# Mutations in a minibinder against a cytochrome c domain-containing protein

The target is a cytochrome c domain-containing protein from Pseudomonadota.

Target sequence: MTGGATTRRLRLLAGLLSLGVLAPGGWTAPAWGAEGDARAGRRLAGGQCAGCHGNDGLAVVPGAPNLAGQVADYLGTQLAAFRSGSRQQEQMNLAARELTDAQIADLAAWYASIRVEVEIPGR

Starting binder sequence: SDDDEYITVRIRVRNPEGKSSSMSIKVKANITSDELIKLLAEQFKGGPDPKDFPEAYEKFKRKLLANNDKLRLQ

This is the structural model for those sequences.
């Protein structure tokens, strides 16, 4: 009667897989208008946005906001929010649906480039 | 007091290509600069309520003040 007793302890190889990948953990907000081409934004706005918001960012239909002189980062984040649906407004969700990130940056740069001057009598 | 007196404030918009247009709003004659900036931020851009978007509101305010010396008096 052959009795083979083979006892092997499985040694746990504690492989510390320390690849030392220094990944930047910082998140930076998109700087929408900073990388945008305002002239490209003007052309795009004229074809797709100005019917409601005006060529110069003074709205021409009721309920549409004026965009002239708005902060570029705000414009970009709101356009991206309309595109994704996280901000809901039916007309703007449709208008933003096909915009690329480059087009959003271009539009943000354009409307932000418009200067707003306030004239107050007696001041 | 002149609390019921109104004035017309002109808002001129000027794009980098030199074209301009304007609109007018009626406001109380004693409107402060802070009240006018808030009105412009809320009514003009249809966007950042200072309670919901305080950073965007403050950036808009700084941008407006940089271009309009008259608003810095108050």
């Amino acid at each position: 009667m052959t009795g083979g007793a083979t006892t092997r302890r499985l040694r746990l190889l504690a492989g510390l897989l320390s690849l030392g990948v220094l990944a930047p953990g910082g998140w930076t907000a998109p700087a929408w208008g900073a990388e945008g081409d305002a002239r490209a934004g003007r052309r795009l706005a004229g074809g797709q946005c100005a019917g409601c918001h005006g060529n110069d960012g003074l709205a021409v239909v009721p309920g549409a906001p004026n965009l002239a002189g708005q902060v570029a980062d705000y414009l970009g984040t709101q356009l991206a929010a309309f595109r994704s649906g996280s901000r809901q407004q039916e007309q703007m969700n449709l208008a933003a649906r096909e915009l690329t990130d480059a087009q959003i940056a271009d539009l943000a740069a354009w409307y932000a480039s418009i200067r707003v001057e306030v004239e107050i009598p007696g001041r | 007091s002149d609390d019921d007196e109104y004035i017309t404030v002109r808002i001129r918009v000027r794009n980098p290509e030199g074209k301009s247009s304007s609109m007018s709003i009626k406001v109380k004659a004693n409107i402060t600069s802070d009240e006018l900036i808030k009105l412009l931020a809320e009514q003009f851009k249809g966007g950042p309520d200072p309670k919901d978007f305080p950073e965007a509101y403050e950036k808009f305010k700084r941008k407006l003040l940089a271009n309009n010396d008259k608003l810095r008096l108050q």

All structures and effects described here are computed predictions, and binding was never measured.

## Round 1: P16I and K70E

P16I with K70E is predicted to leave binding about the same, so the starting design remains the baseline. In a binder loop, I16 keeps the proline's contact with target W110 and trades target S113 for A38 and R39. Binder E70 gains a backbone hydrogen bond to target R123, while binder I31 loses one.

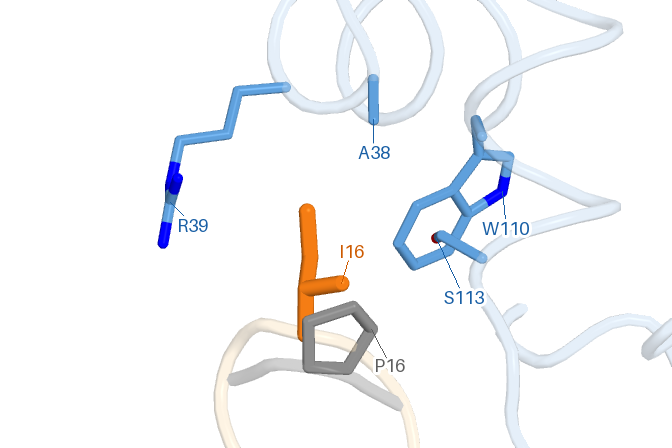
P16I near target A38, R39, W110 and S113, with the old side chain gray, the new one orange and target residues blue. In every panel, a dashed line is a polar contact in that particular model; the description keeps to bonds found in a majority of the models.

## Round 2: I11L, R12Y and P16R

The I11L, R12Y and P16R variant is expected to be a weaker binder and is dropped. In the binder's first strand, L11 stays peripheral, and Y12 replaces a salt bridge to target E119 with a hydrogen bond. Binder R16 loses the proline's packing on target W110 and S113. Either loss could contribute.

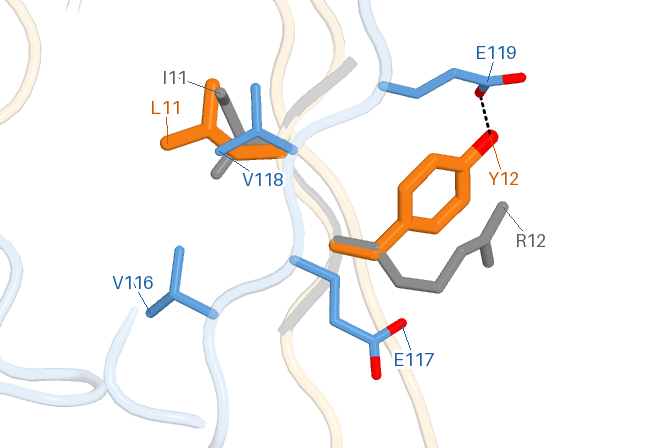
R12Y and I11L beside target V116, E117, V118 and E119.

## Round 3: V9L and L64Y

V9L and L64Y together are predicted to impair binding severely, and neither is kept. Binder L9 touches target V118 as well as I120. In the binder's second helix, Y64 packs on target V118 instead of V116, and binder L36 loses target I120. The larger side chains may fit this hydrophobic surface poorly.

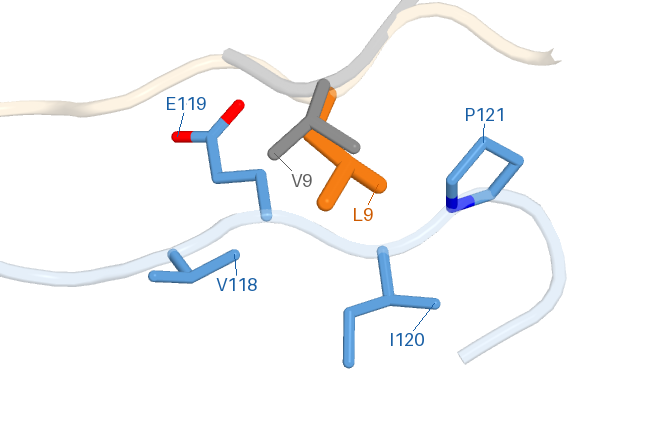
V9L with target V118, E119, I120 and P121.

## Round 4: V9I, P48F and K51D

Predicted binding hardly changes with V9I, P48F and K51D, and the baseline stands. Binder I9 covers target I120 as valine did. In the loop between the binder's helices, F48 adds target Q70 to its Y74 contact, while position 51 has no stable partner before or after.

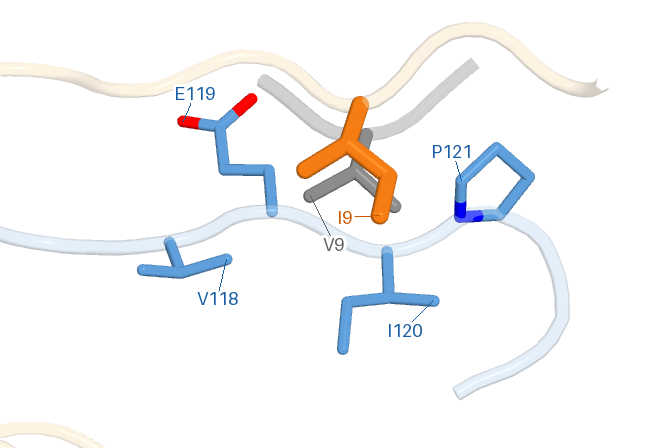
V9I with target V118, E119, I120 and P121.

## Round 5: N15D and P16I

Combining N15D with P16I is predicted to improve binding, and both mutations enter the baseline. Binder D15 stays against target W110 and forms a salt bridge with target R42, while binder E17 switches its salt bridge from R42 to target R39. Binder I16 packs as in round 1. Pairing both arginines with acids plausibly helps, although N15D is never tested alone.

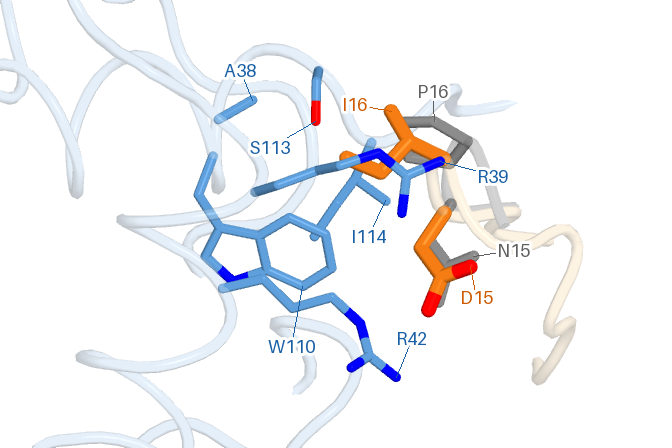
P16I and N15D among target A38, R39, R42, W110, S113 and I114.

## Round 6: G47Y and A56I

G47Y with A56I is expected to bind much like the baseline and is not retained. The backbone hydrogen bond from binder loop position 47 moves from target Y74 to R87. Binder I56 adds packing on target V71, but binder F53 leaves target Y74, so gains and losses may cancel.

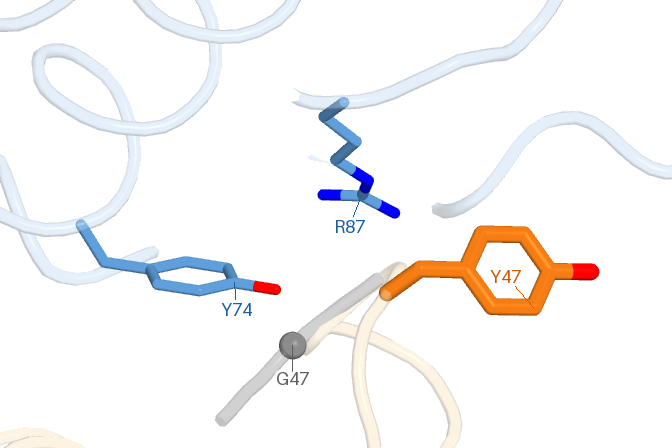
G47Y near target Y74 and R87, with the old binder superposed on the new pose.

## Round 7: R14L, G47Q and L71E

R14L, G47Q and L71E are predicted to impair binding, so the baseline is unchanged. Binder L14 preserves the backbone pairing with target R115. Binder Q47 exchanges a hydrogen bond to target Y74 for bonds to N66 and Q70. Binder E71 loses leucine's marginal contact with target I120, and neighbouring binder K70 releases the target V118 backbone. No single cause stands out.

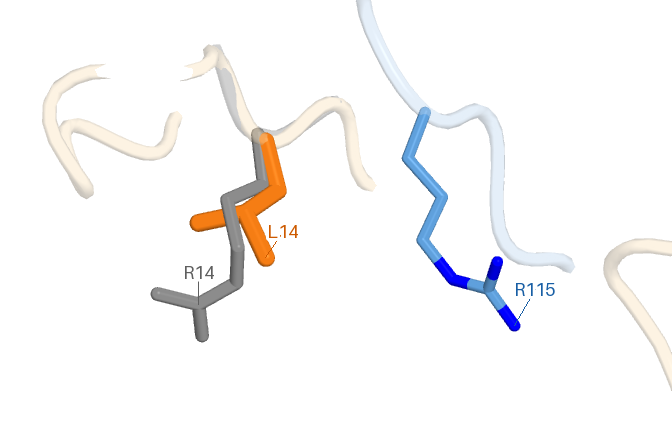
R14L beside target R115.

## Round 8: E17W, S21R and F53W

With E17W, S21R and F53W, predicted binding is essentially level, and none is carried forward. In the binder's second strand, R21 turns a hydrogen bond to target D56 into a salt bridge, and binder W53 extends from target Y74 to T77 and Q78. However, binder W17 gives up the salt bridge to target R39, and binder R12 loses its bridge to target E119, perhaps offsetting those gains.

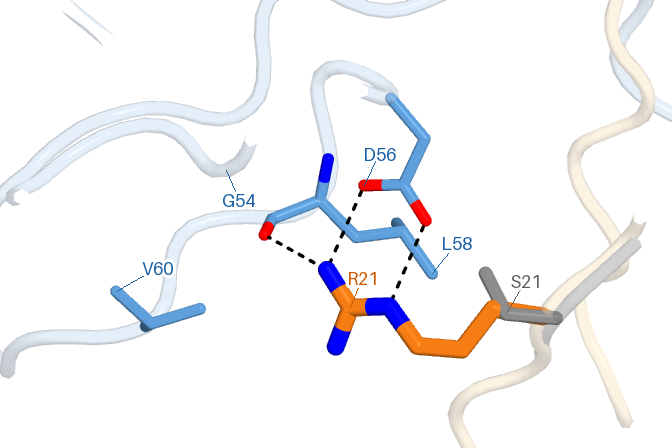
S21R with target G54, D56, L58 and V60.

## Round 9: R10E and I31K

A weaker binder is expected from R10E with I31K, and the pair is discarded. Binder E10 keeps its backbone bond to target E119 but no longer packs against it, and the like charges may repel. The loop residue K31 gains a backbone hydrogen bond to target R123, while binder L36 loses target I120.

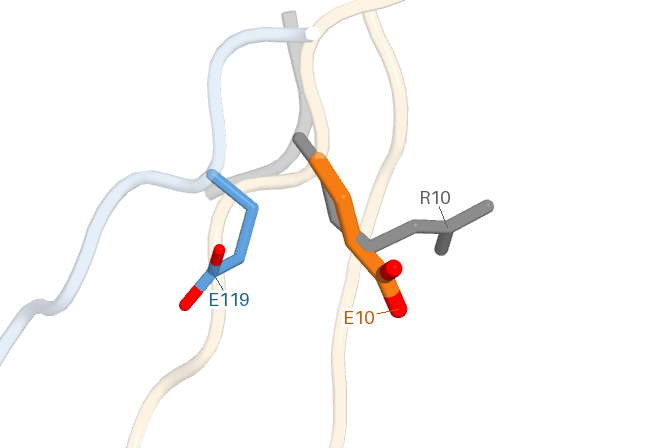
R10E opposite target E119.

## Round 10: R10I and I31L

R10I with I31L is also predicted to impair binding and is dropped. Binder I10 retains only the backbone bond to target E119, and binder L31, like isoleucine, makes no lasting contact. Isoleucine is uncharged, so repulsion cannot explain both rounds. Losing arginine beside E119 might, but position 31 changes each time too.

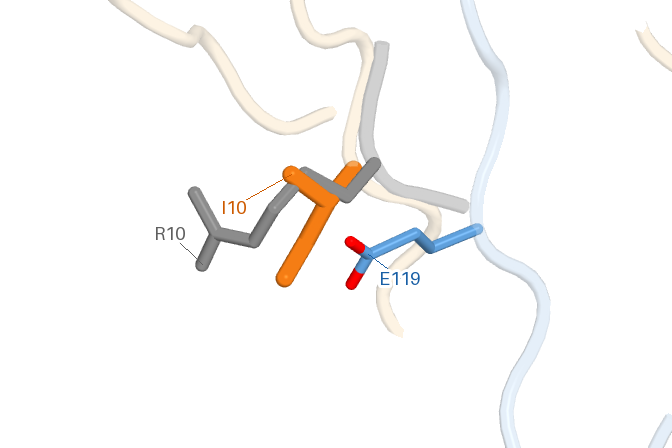
R10I opposite target E119.

## Round 11: I11V, D15S and K45E

The variant carrying I11V, D15S and K45E is expected to be a weaker binder and is set aside. Binder V11 remains peripheral. Binder S15 forfeits the salt bridge to target R42, a plausible cost even though binder E17 now pairs with that arginine. In the first helix, binder position 45 moves from target P65 to Y74, and binder G46 and G47 lose their backbone bonds to Y74.

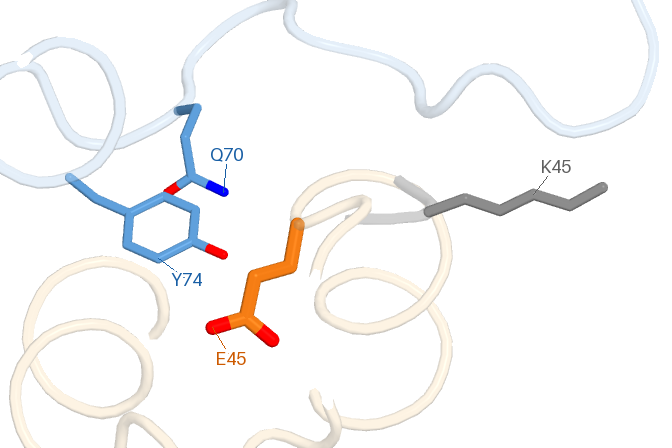
K45E near target Q70 and Y74, with the old binder superposed on the new pose.

## Round 12: F44S and P48Q

F44S with P48Q is expected to give a stronger binder and becomes the baseline. Binder S44 replaces phenylalanine's packing on target N66 with a backbone hydrogen bond to target Q70. Where proline only rested on target Y74, binder Q48 hydrogen-bonds to Y74, Q78 and R87. The binder backbone at K45 and G46 also engages target R87. This polar patch appears to suit hydrogen-bonding partners, though the mutations' shares cannot be separated.

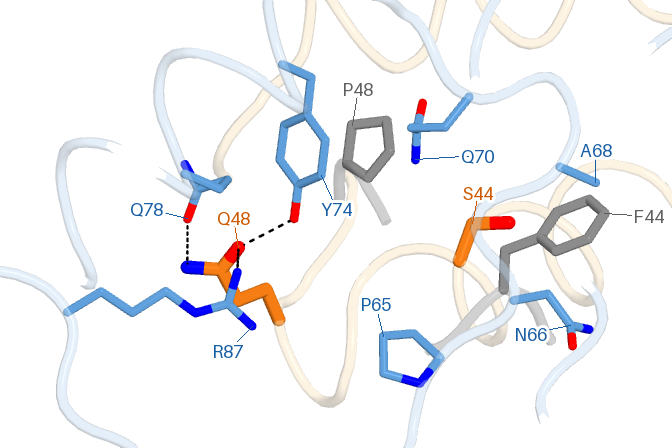
F44S and P48Q among target P65, N66, A68, Q70, Y74, Q78 and R87.

## Round 13: F53P and N67L

F53P and N67L have little predicted effect on binding and are not adopted. Binder P53 leaves target Y74, which binder D52 now contacts, possibly compensating. In the second helix, binder L67 still packs on target R115 but cannot make asparagine's side-chain hydrogen bond.

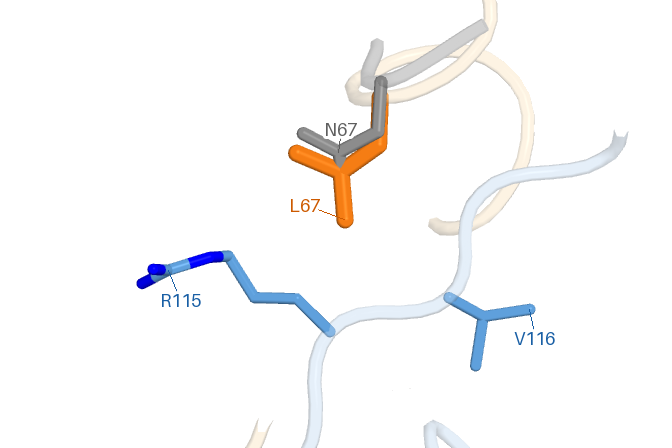
N67L beside target R115 and V116.

## Round 14: A29Q, L64S and K70R

A29Q, L64S and K70R are expected to yield a much weaker binder, so the baseline stays. The pose shifts, and none of the new residues holds a stable contact. Binder S64 loses leucine's packing on target V116, binder R70 loses lysine's contacts with target V118 and I120, and binder Q29 no longer grazes target R123. Serine may be too small and polar to cover V116.

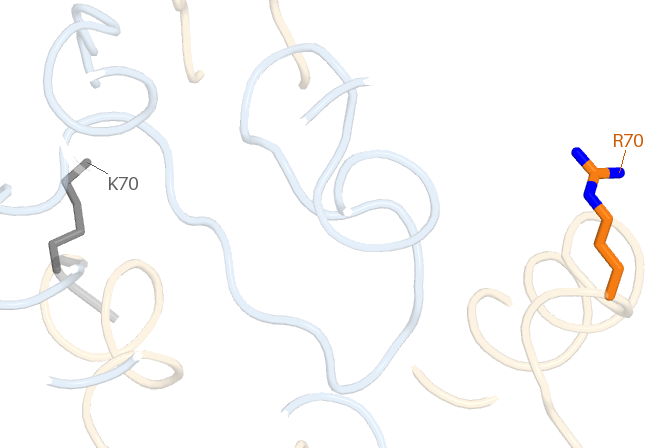
K70R, with the old binder superposed on the new pose and no target residue close enough to draw.

## Round 15: E17D and L64Y

Together, E17D and L64Y are predicted to impair binding sharply, and both are dropped. The shorter binder D17 keeps the salt bridge to target R39 but stops packing on R42. Binder Y64 touches target V116 and V118, which does not itself explain so large a decline. Still, every variant replacing binder L64 fares far worse, suggesting that leucine's size and shape matter.

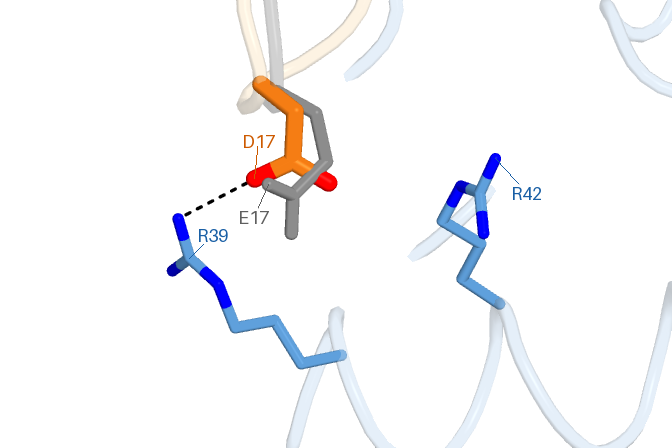
E17D with target R39 and R42.

## Round 16: I11V and D34E

Binding is predicted to be unaffected by I11V with D34E, and the baseline is retained. Binder V11 loses isoleucine's packing on target V118, while position 34, in the binder's first helix, stays clear of the target. This tolerance hints that D15S or K45E mattered more in round 11.

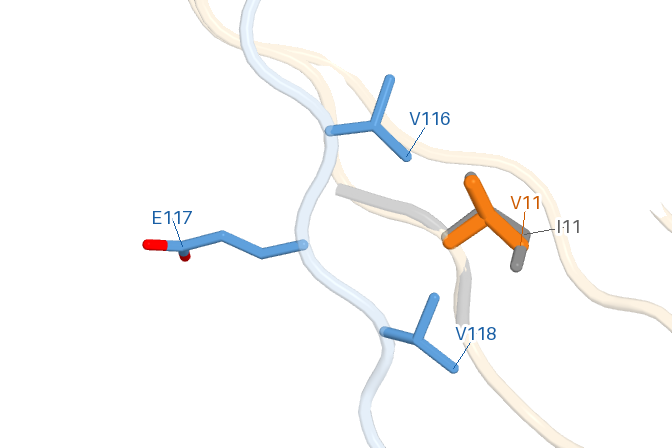
I11V beside target V116, E117 and V118.

## Round 17: I7V, F53L and F60M

I7V, F53L and F60M give what is expected to be a weaker binder, and none is kept. Binder V7 remains marginal, L53 loses target Y74, and M60, in the second helix, touches target G69 as well as Q70. The contacts leave the decline unexplained, since F53P also lost Y74 without a net penalty.

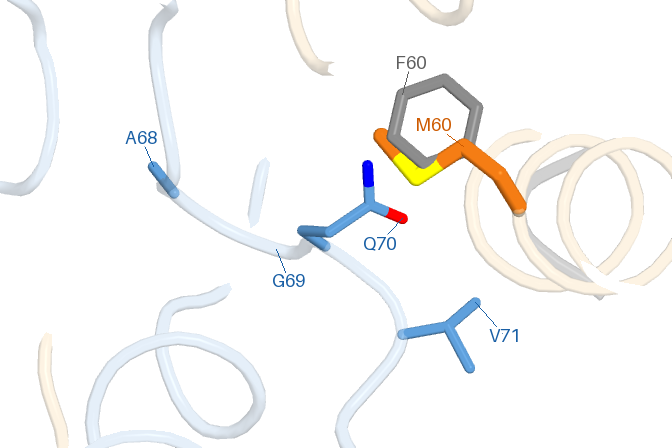
F60M against target A68, G69, Q70 and V71.

## Round 18: A29R, K45M and K70H

A29R, K45M and K70H are predicted to improve binding and join the baseline. Binder R29 makes a backbone hydrogen bond to target R123, which alanine only grazed. Binder M45 keeps lysine's contacts with target Y74 and R87 and adds a backbone bond to Y74. Binder H70 retains the bond to the target V118 backbone but leaves I120, and binder K59 forms a salt bridge with target D73. Removing a positive charge near target R87 may help, but no mutation is isolated.

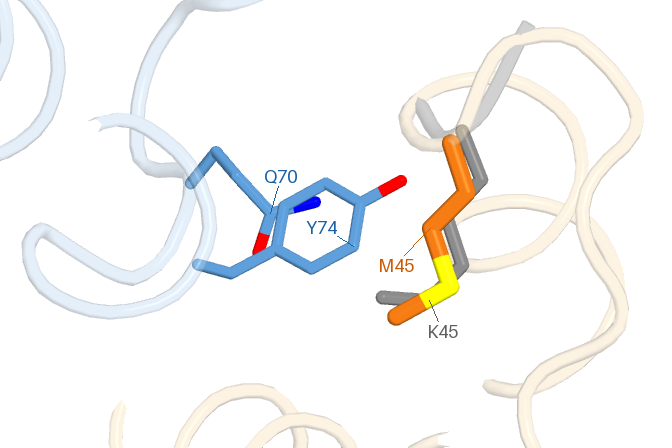
K45M near target Q70 and Y74.

## Final design and target preferences

The best design carries N15D, P16I, A29R, F44S, K45M, P48Q and K70H. It has a confidently modelled interface and is expected to be a much stronger binder than the starting design.

Final binder sequence: SDDDEYITVRIRVRDIEGKSSSMSIKVKRNITSDELIKLLAEQSMGGQDPKDFPEAYEKFKRKLLANNDHLRLQ

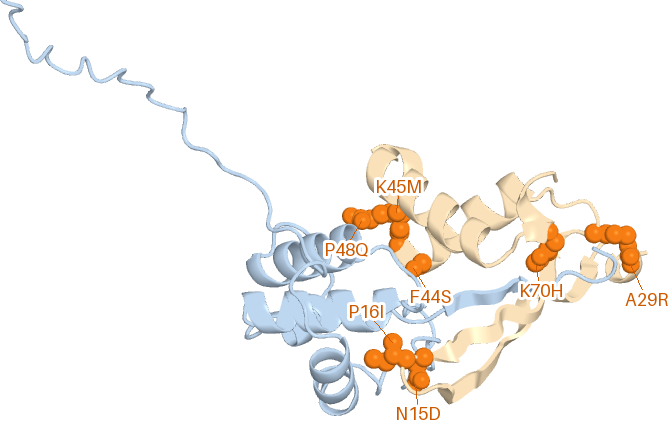
The final complex, with the target pale blue, the binder pale orange and side chains that differ from the start as orange spheres.

The predictions favor a binder strand that pairs through R10, R12 and R14 with the backbone of target E119, E117 and R115, keeping arginines beside E119. They favor moderately sized aliphatic side chains on the nearby hydrophobic residues: binder L64 on target V116, and binder V9 (or isoleucine) and L36 on target I120. Binder K63 and N68 supply hydrogen bonds to the target backbone.

At target R39, R42 and W110, the preferred arrangement is a hydrophobic binder I16 flanked by the acids D15 and E17. Around target N66, Q70, Y74, Q78 and R87, it is a small polar residue at binder position 44, methionine at 45 and glutamine at 48.

The predictions argue most strongly against tyrosine or serine at binder position 64, and more mildly against replacing binder R10 or D15, although each of these changes came with other mutations. Extra aromatic bulk at binder positions 47, 48 or 53 brings no net predicted gain in the combinations tried.